Student: Which surface does this 78-residue minibinder cover? Its target is a DUF982 domain-containing protein from the Rhizobium/Agrobacterium group, possibly just one domain of it.

The target sequence is MIIQKSDRCADVVWAEPVMIQLRQGEPEKISGPLQALNCLAQRWPEAEGEQYWKAKKLCMAALGERIPCAGVRDAFVAAAAEAHMLVTRN

The starting binder is SDIEDYLFGLELARRFRPRSPTMAEIVRILAEDFMRTVVRLRRAGRSLRLSEREYRHIRRDIEEQREFFRRRWRRLNA

In silico complex, binder last:
């Protein structure tokens, strides 16, 4: 996976968006760390697991520029899979 | 307590003046997340019914938020 260069993690747009299905509504494209944090912090079901907390921590650390932005997408995918919200192509 | 630490971090965020629309969005997201946490705690009564693992995650989340704002807050506290 090739991550586009950016001066700020908040401006990162993933080459391959993550598709998620929330409890209600249409599937959504999550295209970067800021959108991922929004989803994790504001729209996640209350049955949070270990991958959820890990993804939230990584998003906040990366957006706060304490760590590189690499790995945020994979962590978000793991959280979505844990919550059974990950939409895969078929 | 970890709840009091979370409220302190949120107060710093409210006094922080965002310099960009992106920072304003991050602050809004975190403030709304705090409000949902309060609602959850009130539904569980006045004492938390959290597993040890959940407790550690909430404490770590508070520390991450405080560090995030500390890096942006230094101009006001220097």
């Amino acid at each position: 996976m090739i991550i586009q260069k950016s001066d700020r993690c908040a401006d990162v747009v993933w080459a391959e968006p993550v598709m998620i299905q929330l409890r209600q509504g249409e599937p959504e494209k999550i295209s970067g760390p800021l959108q991922a944090l929004n989803c994790l912090a504001q729209r996640w079901p209350e049955a949070e697991g270990e991958q959820y907390w890990k993804a939230k921590k990584l998003c906040m650390a990366a957006l706060g520029e304490r760590i590189p932005c690499a790995g945020v997408r994979d962590a978000f995918v793991a959280a979505a899979a844990e919550a059974h919200m990950l939409v895969t192509r078929n | 307590s970890d709840i009091e630490d979370y409220l302190f971090g949120l107060e710093l965020a409210r006094r922080f003046r965002p310099r960009s629309p992106t920072m304003a969005e991050i602050v809004r997201i975190l403030a709304e997340d705090f409000m949902r946490t309060v609602v959850r705690l009130r539904r569980a009564g006045r004492s938390l019914r959290l597993s040890e693992r959940e407790y550690r995650h909430i404490r770590r989340d508070i520390e991450e938020q405080r560090e995030f704002f500390r890096r942006r807050w230094r101009r006001l506290n220097a």

Tutor: A largely helical surface, where the target's hydrophobic L34, L37, W53, M60 and L63 lie among polar and charged residues such as Q42, K56, E65 and R66. The binder covers it with its second and third helices. All structures and binding effects here are computed, not measured. Each design is compared with the parent, meaning the best binder so far.

Student: Is the binder mutation E32R likely to harm binding?

Tutor: Yes, it is predicted to be harmful. In the parent, E32 on helix 2 lies against the target's Q42 and hydrogen-bonds to it. The mutant has no reliable pose. Arginine is longer and cannot accept a hydrogen bond as glutamate does, which may spoil the pairing.

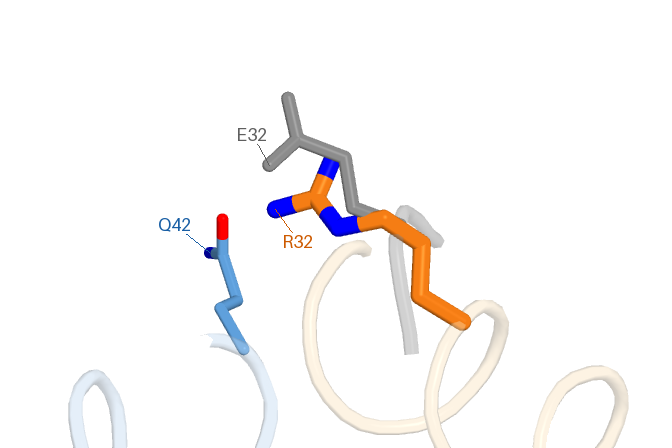
E32R beside the target's Q42, with the old side chain in gray, the new one in orange and target residues in blue. The close-ups each come from a single predicted structure, whose polar contacts are dashed; the text goes by what most predictions agree on, which may be fewer bonds.

Student: How would you characterise the outcome of H57F?

Tutor: Impaired binding, by prediction. H57 on helix 3 rests on the target's W53 and hydrogen-bonds to its E50. Phenylalanine keeps a ring but has no polar atoms, perhaps a poor match so near a carboxylate. Where this mutant sits is uncertain.

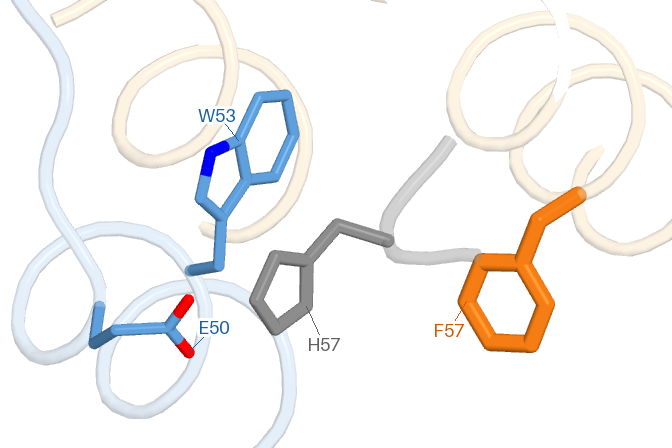
H57F overlaid on the parent's pose, with the target's E50 and W53.

Student: With R72K, would the binder hold on more firmly?

Tutor: No, the expected hold is less firm. R72 on helix 3 forms a salt bridge with the target's E65. Lysine keeps the charge, yet no dependable pose emerges, so arginine's reach or broad, flat tip may matter.

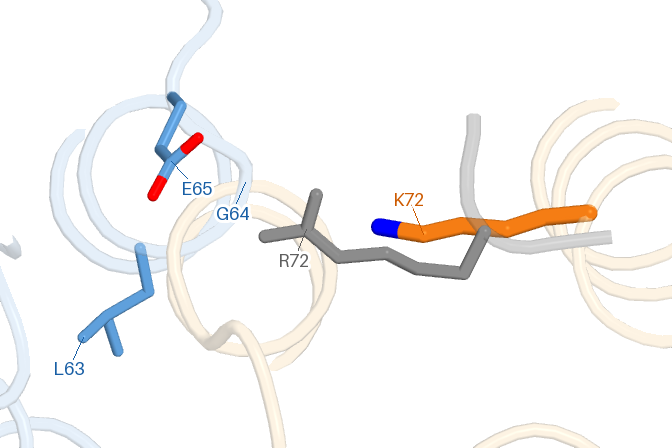
R72K overlaid on the parent's pose, near the target's L63, G64 and E65.

Student: Is binding impaired by E64K?

Tutor: Yes, in the prediction, and the binder's placement becomes unclear. E64 on helix 3 pairs with the target's R66. Reversing its charge plausibly turns attraction into repulsion.

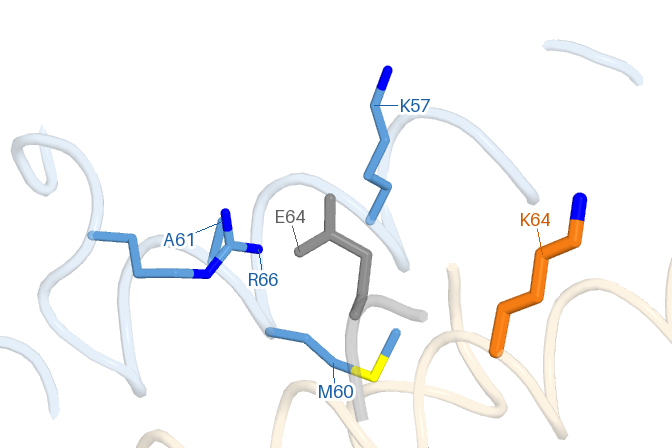
E64K overlaid on the parent's pose, with the target's K57, M60, A61 and R66.

Student: If D33S were made, would binding suffer?

Tutor: Yes, it is expected to suffer. D33 on helix 2 sits against the target's A41 and forms a salt bridge with its K56. Serine is shorter and neutral, so it cannot supply that charge pair, which may be why the mutant lacks a convincing pose.

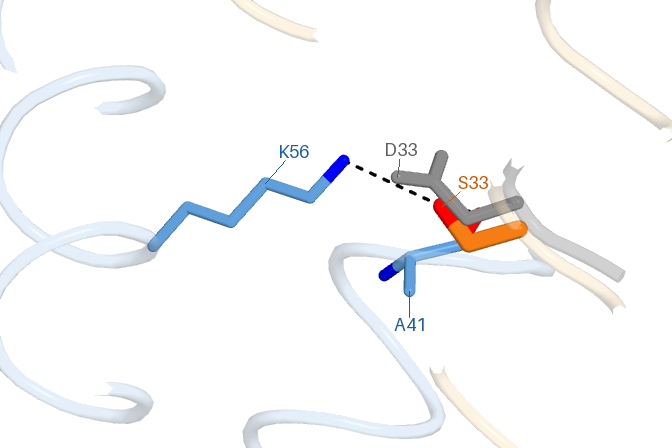
D33S beside the target's A41 and K56.

Student: Should I expect F68L to boost binding?

Tutor: No, expect a decline. F68 on helix 3 lies on the target's L63 and G64. Glycine leaves backbone exposed, which a flat ring can cover well. Leucine is hydrophobic too but may fit less closely, and its pose is unresolved.

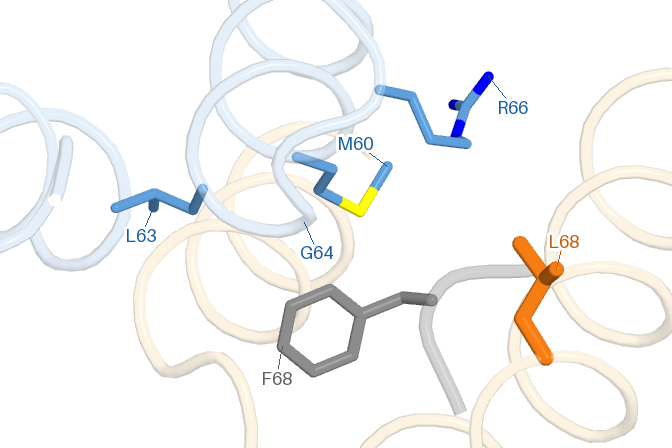
F68L overlaid on the parent's pose, with the target's M60, L63, G64 and R66.

Student: Is R36T likely to be harmful?

Tutor: Yes, likely harmful according to the prediction. R36 on helix 2 leans on the target's Q42 and hydrogen-bonds to the backbone of A41 and Q42. Threonine is probably too short to reach those atoms, and the mutant cannot be placed with confidence.

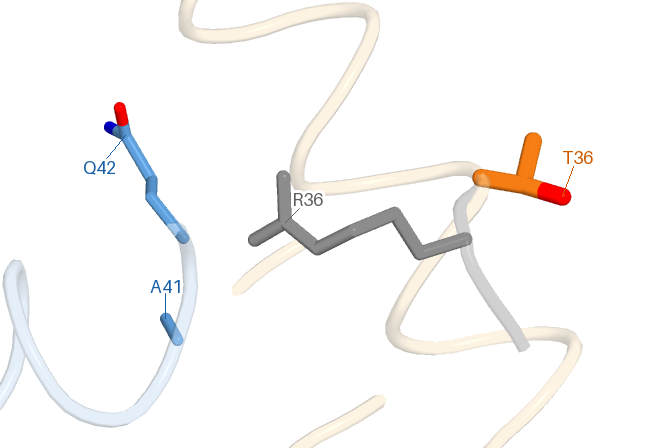
R36T near the target's A41 and Q42.

Student: And what is the outcome of R36L?

Tutor: Impaired binding is predicted, again without a trustworthy pose. Leucine could imitate arginine's hydrophobic stem, but its side chain cannot hydrogen-bond to the target's backbone. Together, these two mutations suggest the position needs both reach and a donor.

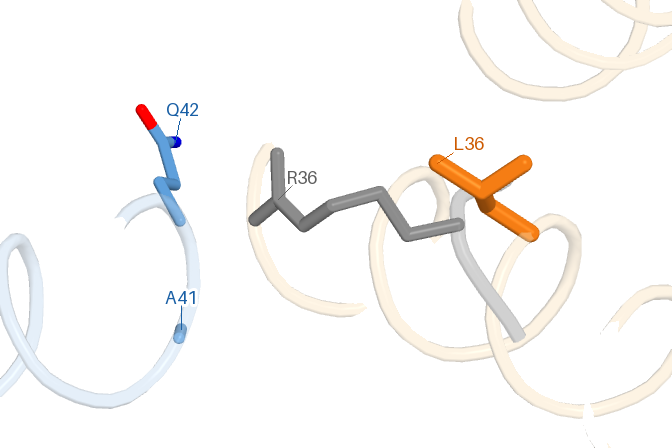
R36L overlaid on the parent's pose, near the target's A41 and Q42.

Student: Would L30E give a firmer hold?

Tutor: No, a looser one is predicted. L30 on helix 2 only grazes the target's M60, and the mutant's position is uncertain. That faint contact explains little, though a charge may be costly in hydrophobic surroundings.

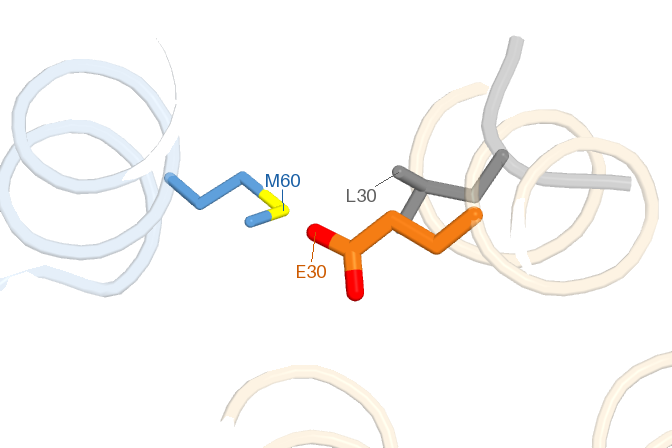
L30E overlaid on the parent's pose, beside the target's M60.

Student: Does I29V impair binding?

Tutor: Yes, the computed binding is impaired. I29 on helix 2 nestles against the target's L37, N38 and Q42. Valine is just one carbon smaller, yet gives no clear pose, suggesting that this spot needs filling fully.

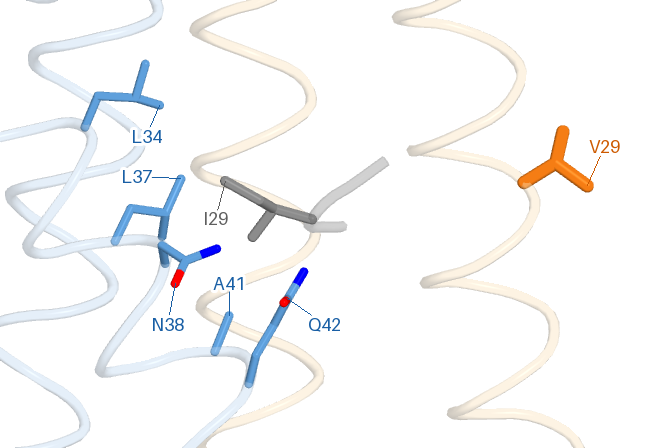
I29V overlaid on the parent's pose, with the target's L34, L37, N38, A41 and Q42.

Student: Would binding suffer with R43L?

Tutor: Yes, it is predicted to suffer. R43 on helix 2 makes a salt bridge with E46 in a target loop. Leucine offers that acid no partner, a possible reason why the pose becomes doubtful.

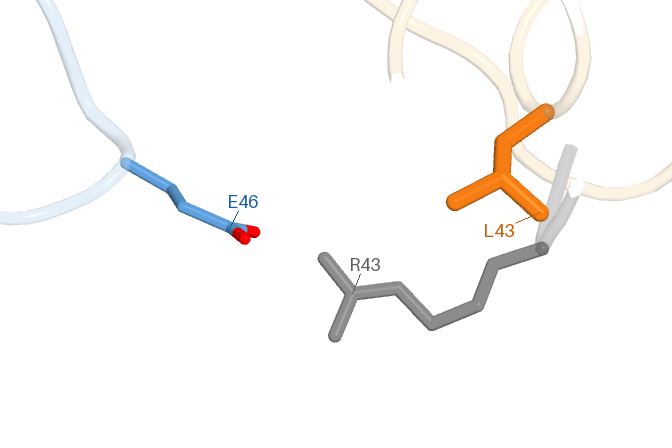
R43L overlaid on the parent's pose, near the target's E46.

Student: Should I expect a boost from D33P?

Tutor: No, a decline is expected, with no reliable placement. Like serine, proline lacks the charge to pair with the target's K56. It also cannot donate a backbone hydrogen bond and may distort helix 2.

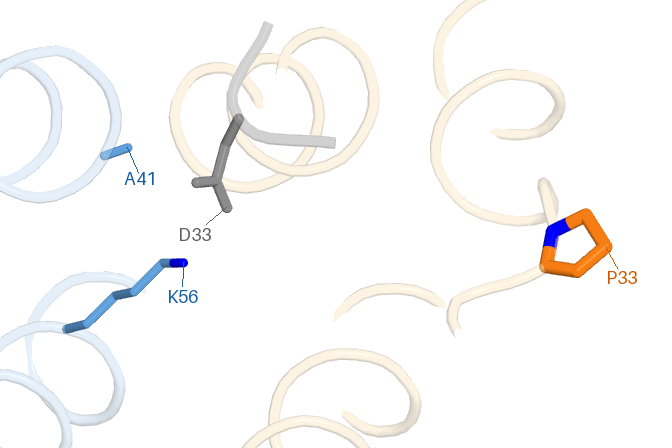
D33P beside the target's A41 and K56.

Student: Is T37Q likely to harm binding?

Tutor: No, it is predicted to be greatly beneficial. T37 on helix 2 has no consistent contact with the target, while the longer glutamine just brushes the target's W53 and K56. Elsewhere, the binder's L30 now settles against the target's L37. The binder's E32 and R36 stop packing against Q42, and its R43 loses the bridge to E46.

Glutamine's light touch hardly explains so large a gain. It may help the helix seat differently, and it generally suits helices better than threonine does. The T37Q design becomes the parent.

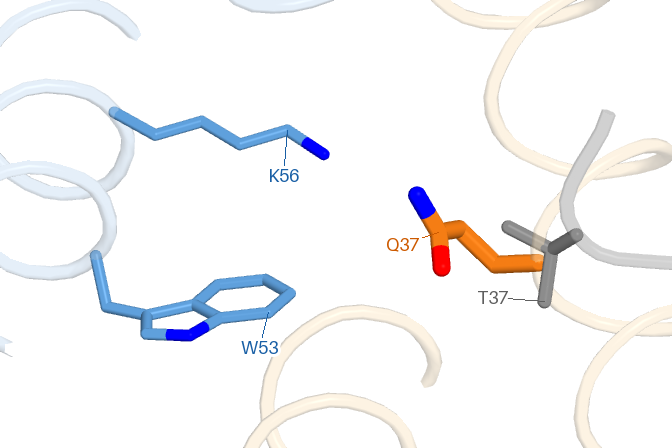
T37Q near the target's W53 and K56.

Student: How would you characterise H57N on that parent?

Tutor: Much improved binding, as predicted. Asparagine on helix 3 keeps histidine's contact with the target's W53 but gives up the hydrogen bond to E50. The binder's R40 gains a hydrogen bond to the backbone of the target's E46, and its F68 now rests on the target's M60, while its E25 leaves L34.

So the E50 bond appears dispensable. A compact polar residue may let the helices settle better than a ring does, which would also fit H57F, although that mutation has a different parent. The new parent is T37Q/H57N.

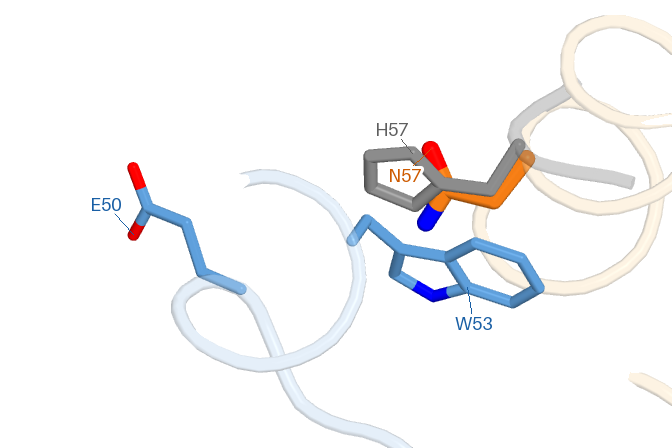
H57N with the target's E50 and W53.

Student: With D2E, would the binder hold on more firmly?

Tutor: No, far less firmly in the prediction. Position 2 is on helix 1, and neither acid makes lasting contact with the target. The binder's E25 returns to the target's L34, but its F68 comes off M60 and its R72 loses the bridge to E65. Those losses may contribute, but the contacts do not show why such a mild, remote mutation causes them.

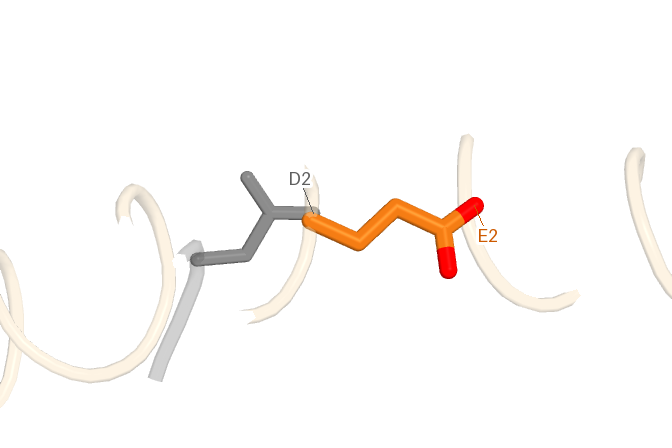
D2E with the parent overlaid on the new pose, and no target residue near enough to draw.

Student: Is binding impaired by D33N?

Tutor: Yes, severely, by prediction, and no credible pose remains. The parent's D33 still touches the target's A41 and pairs with K56. Asparagine is almost the same shape but neutral. Since serine and proline also fare worse, the negative charge is probably what counts.

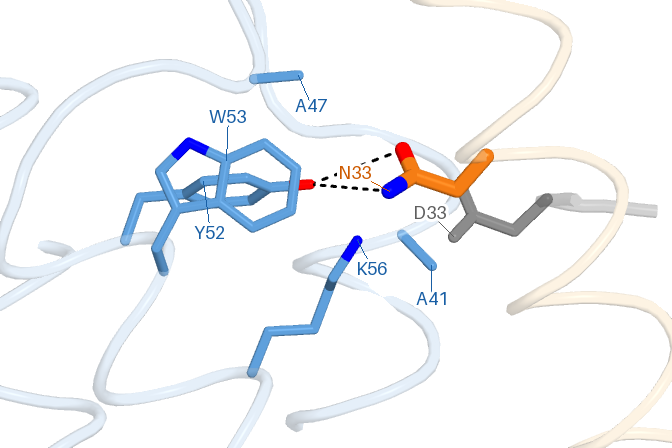
D33N with the target's A41, A47, Y52, W53 and K56.

Student: If R71D were made, would binding suffer?

Tutor: Yes, it is expected to suffer greatly. R71 on helix 3 lies against the target's R66 despite their like charges. An acid might seem a better partner, but the short aspartate loses that contact and only skims the target's G64. The binder's I29 also comes off Q42, and its R40 loses both its packing and its backbone hydrogen bond at E46. Arginine's long packing surface may be worth more here than an opposite charge.

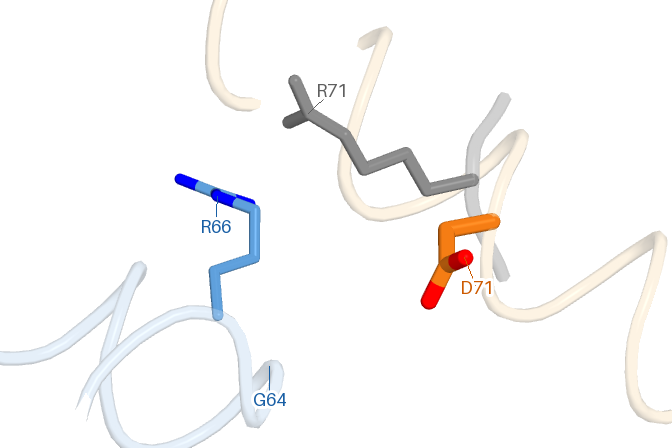
R71D near the target's G64 and R66.

Student: Which design is best overall?

Tutor: T37Q/H57N, which has a confidently modelled interface and is predicted to bind far better than the starting binder.

Its sequence is SDIEDYLFGLELARRFRPRSPTMAEIVRILAEDFMRQVVRLRRAGRSLRLSEREYRNIRRDIEEQREFFRRRWRRLNA

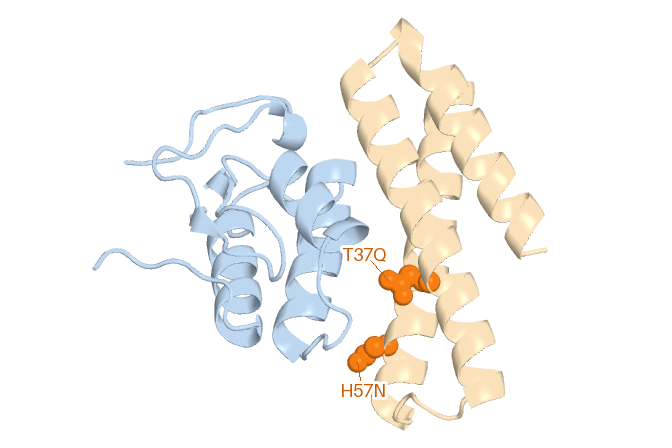
The whole final complex, with the target in pale blue, the binder in pale orange and the side chains that differ from the start as orange spheres.

Student: What does this target want from a binder?

Tutor: The predictions favor hydrophobic packing supported by well-placed polar groups. The binder's I26, I29 and L30 cover the target's L34, L37, M60 and L63, its I58 rests on W53, and its F68 lies on M60 and G64. Full-sized side chains are preferred, with isoleucine over valine at 29 and phenylalanine over leucine at 68.

Acids should face the target's lysines, with the binder's D33 and D61 at K56 and its E64 at K57, while its E32 hydrogen-bonds to Q42. Long arginines serve elsewhere: the binder's R36 reaches the backbone of A41, its R40 meets E46 and E48, its R71 rests on R66, and its R72 and R75 pair with E65. Near the target's W53, the predictions favor glutamine at binder position 37 and asparagine at 57. Several of these positions, including 26, 40, 58, 61 and 75, are supported only by their modelled contacts.

They disfavor neutralising the binder's D33, reversing the charge at 32, 64 or 71, replacing arginine at 36, 43 or 72 with something shorter, and placing an acid at 30 or phenylalanine at 57. Even a conservative mutation away from the interface, such as D2E, can carry a large predicted cost.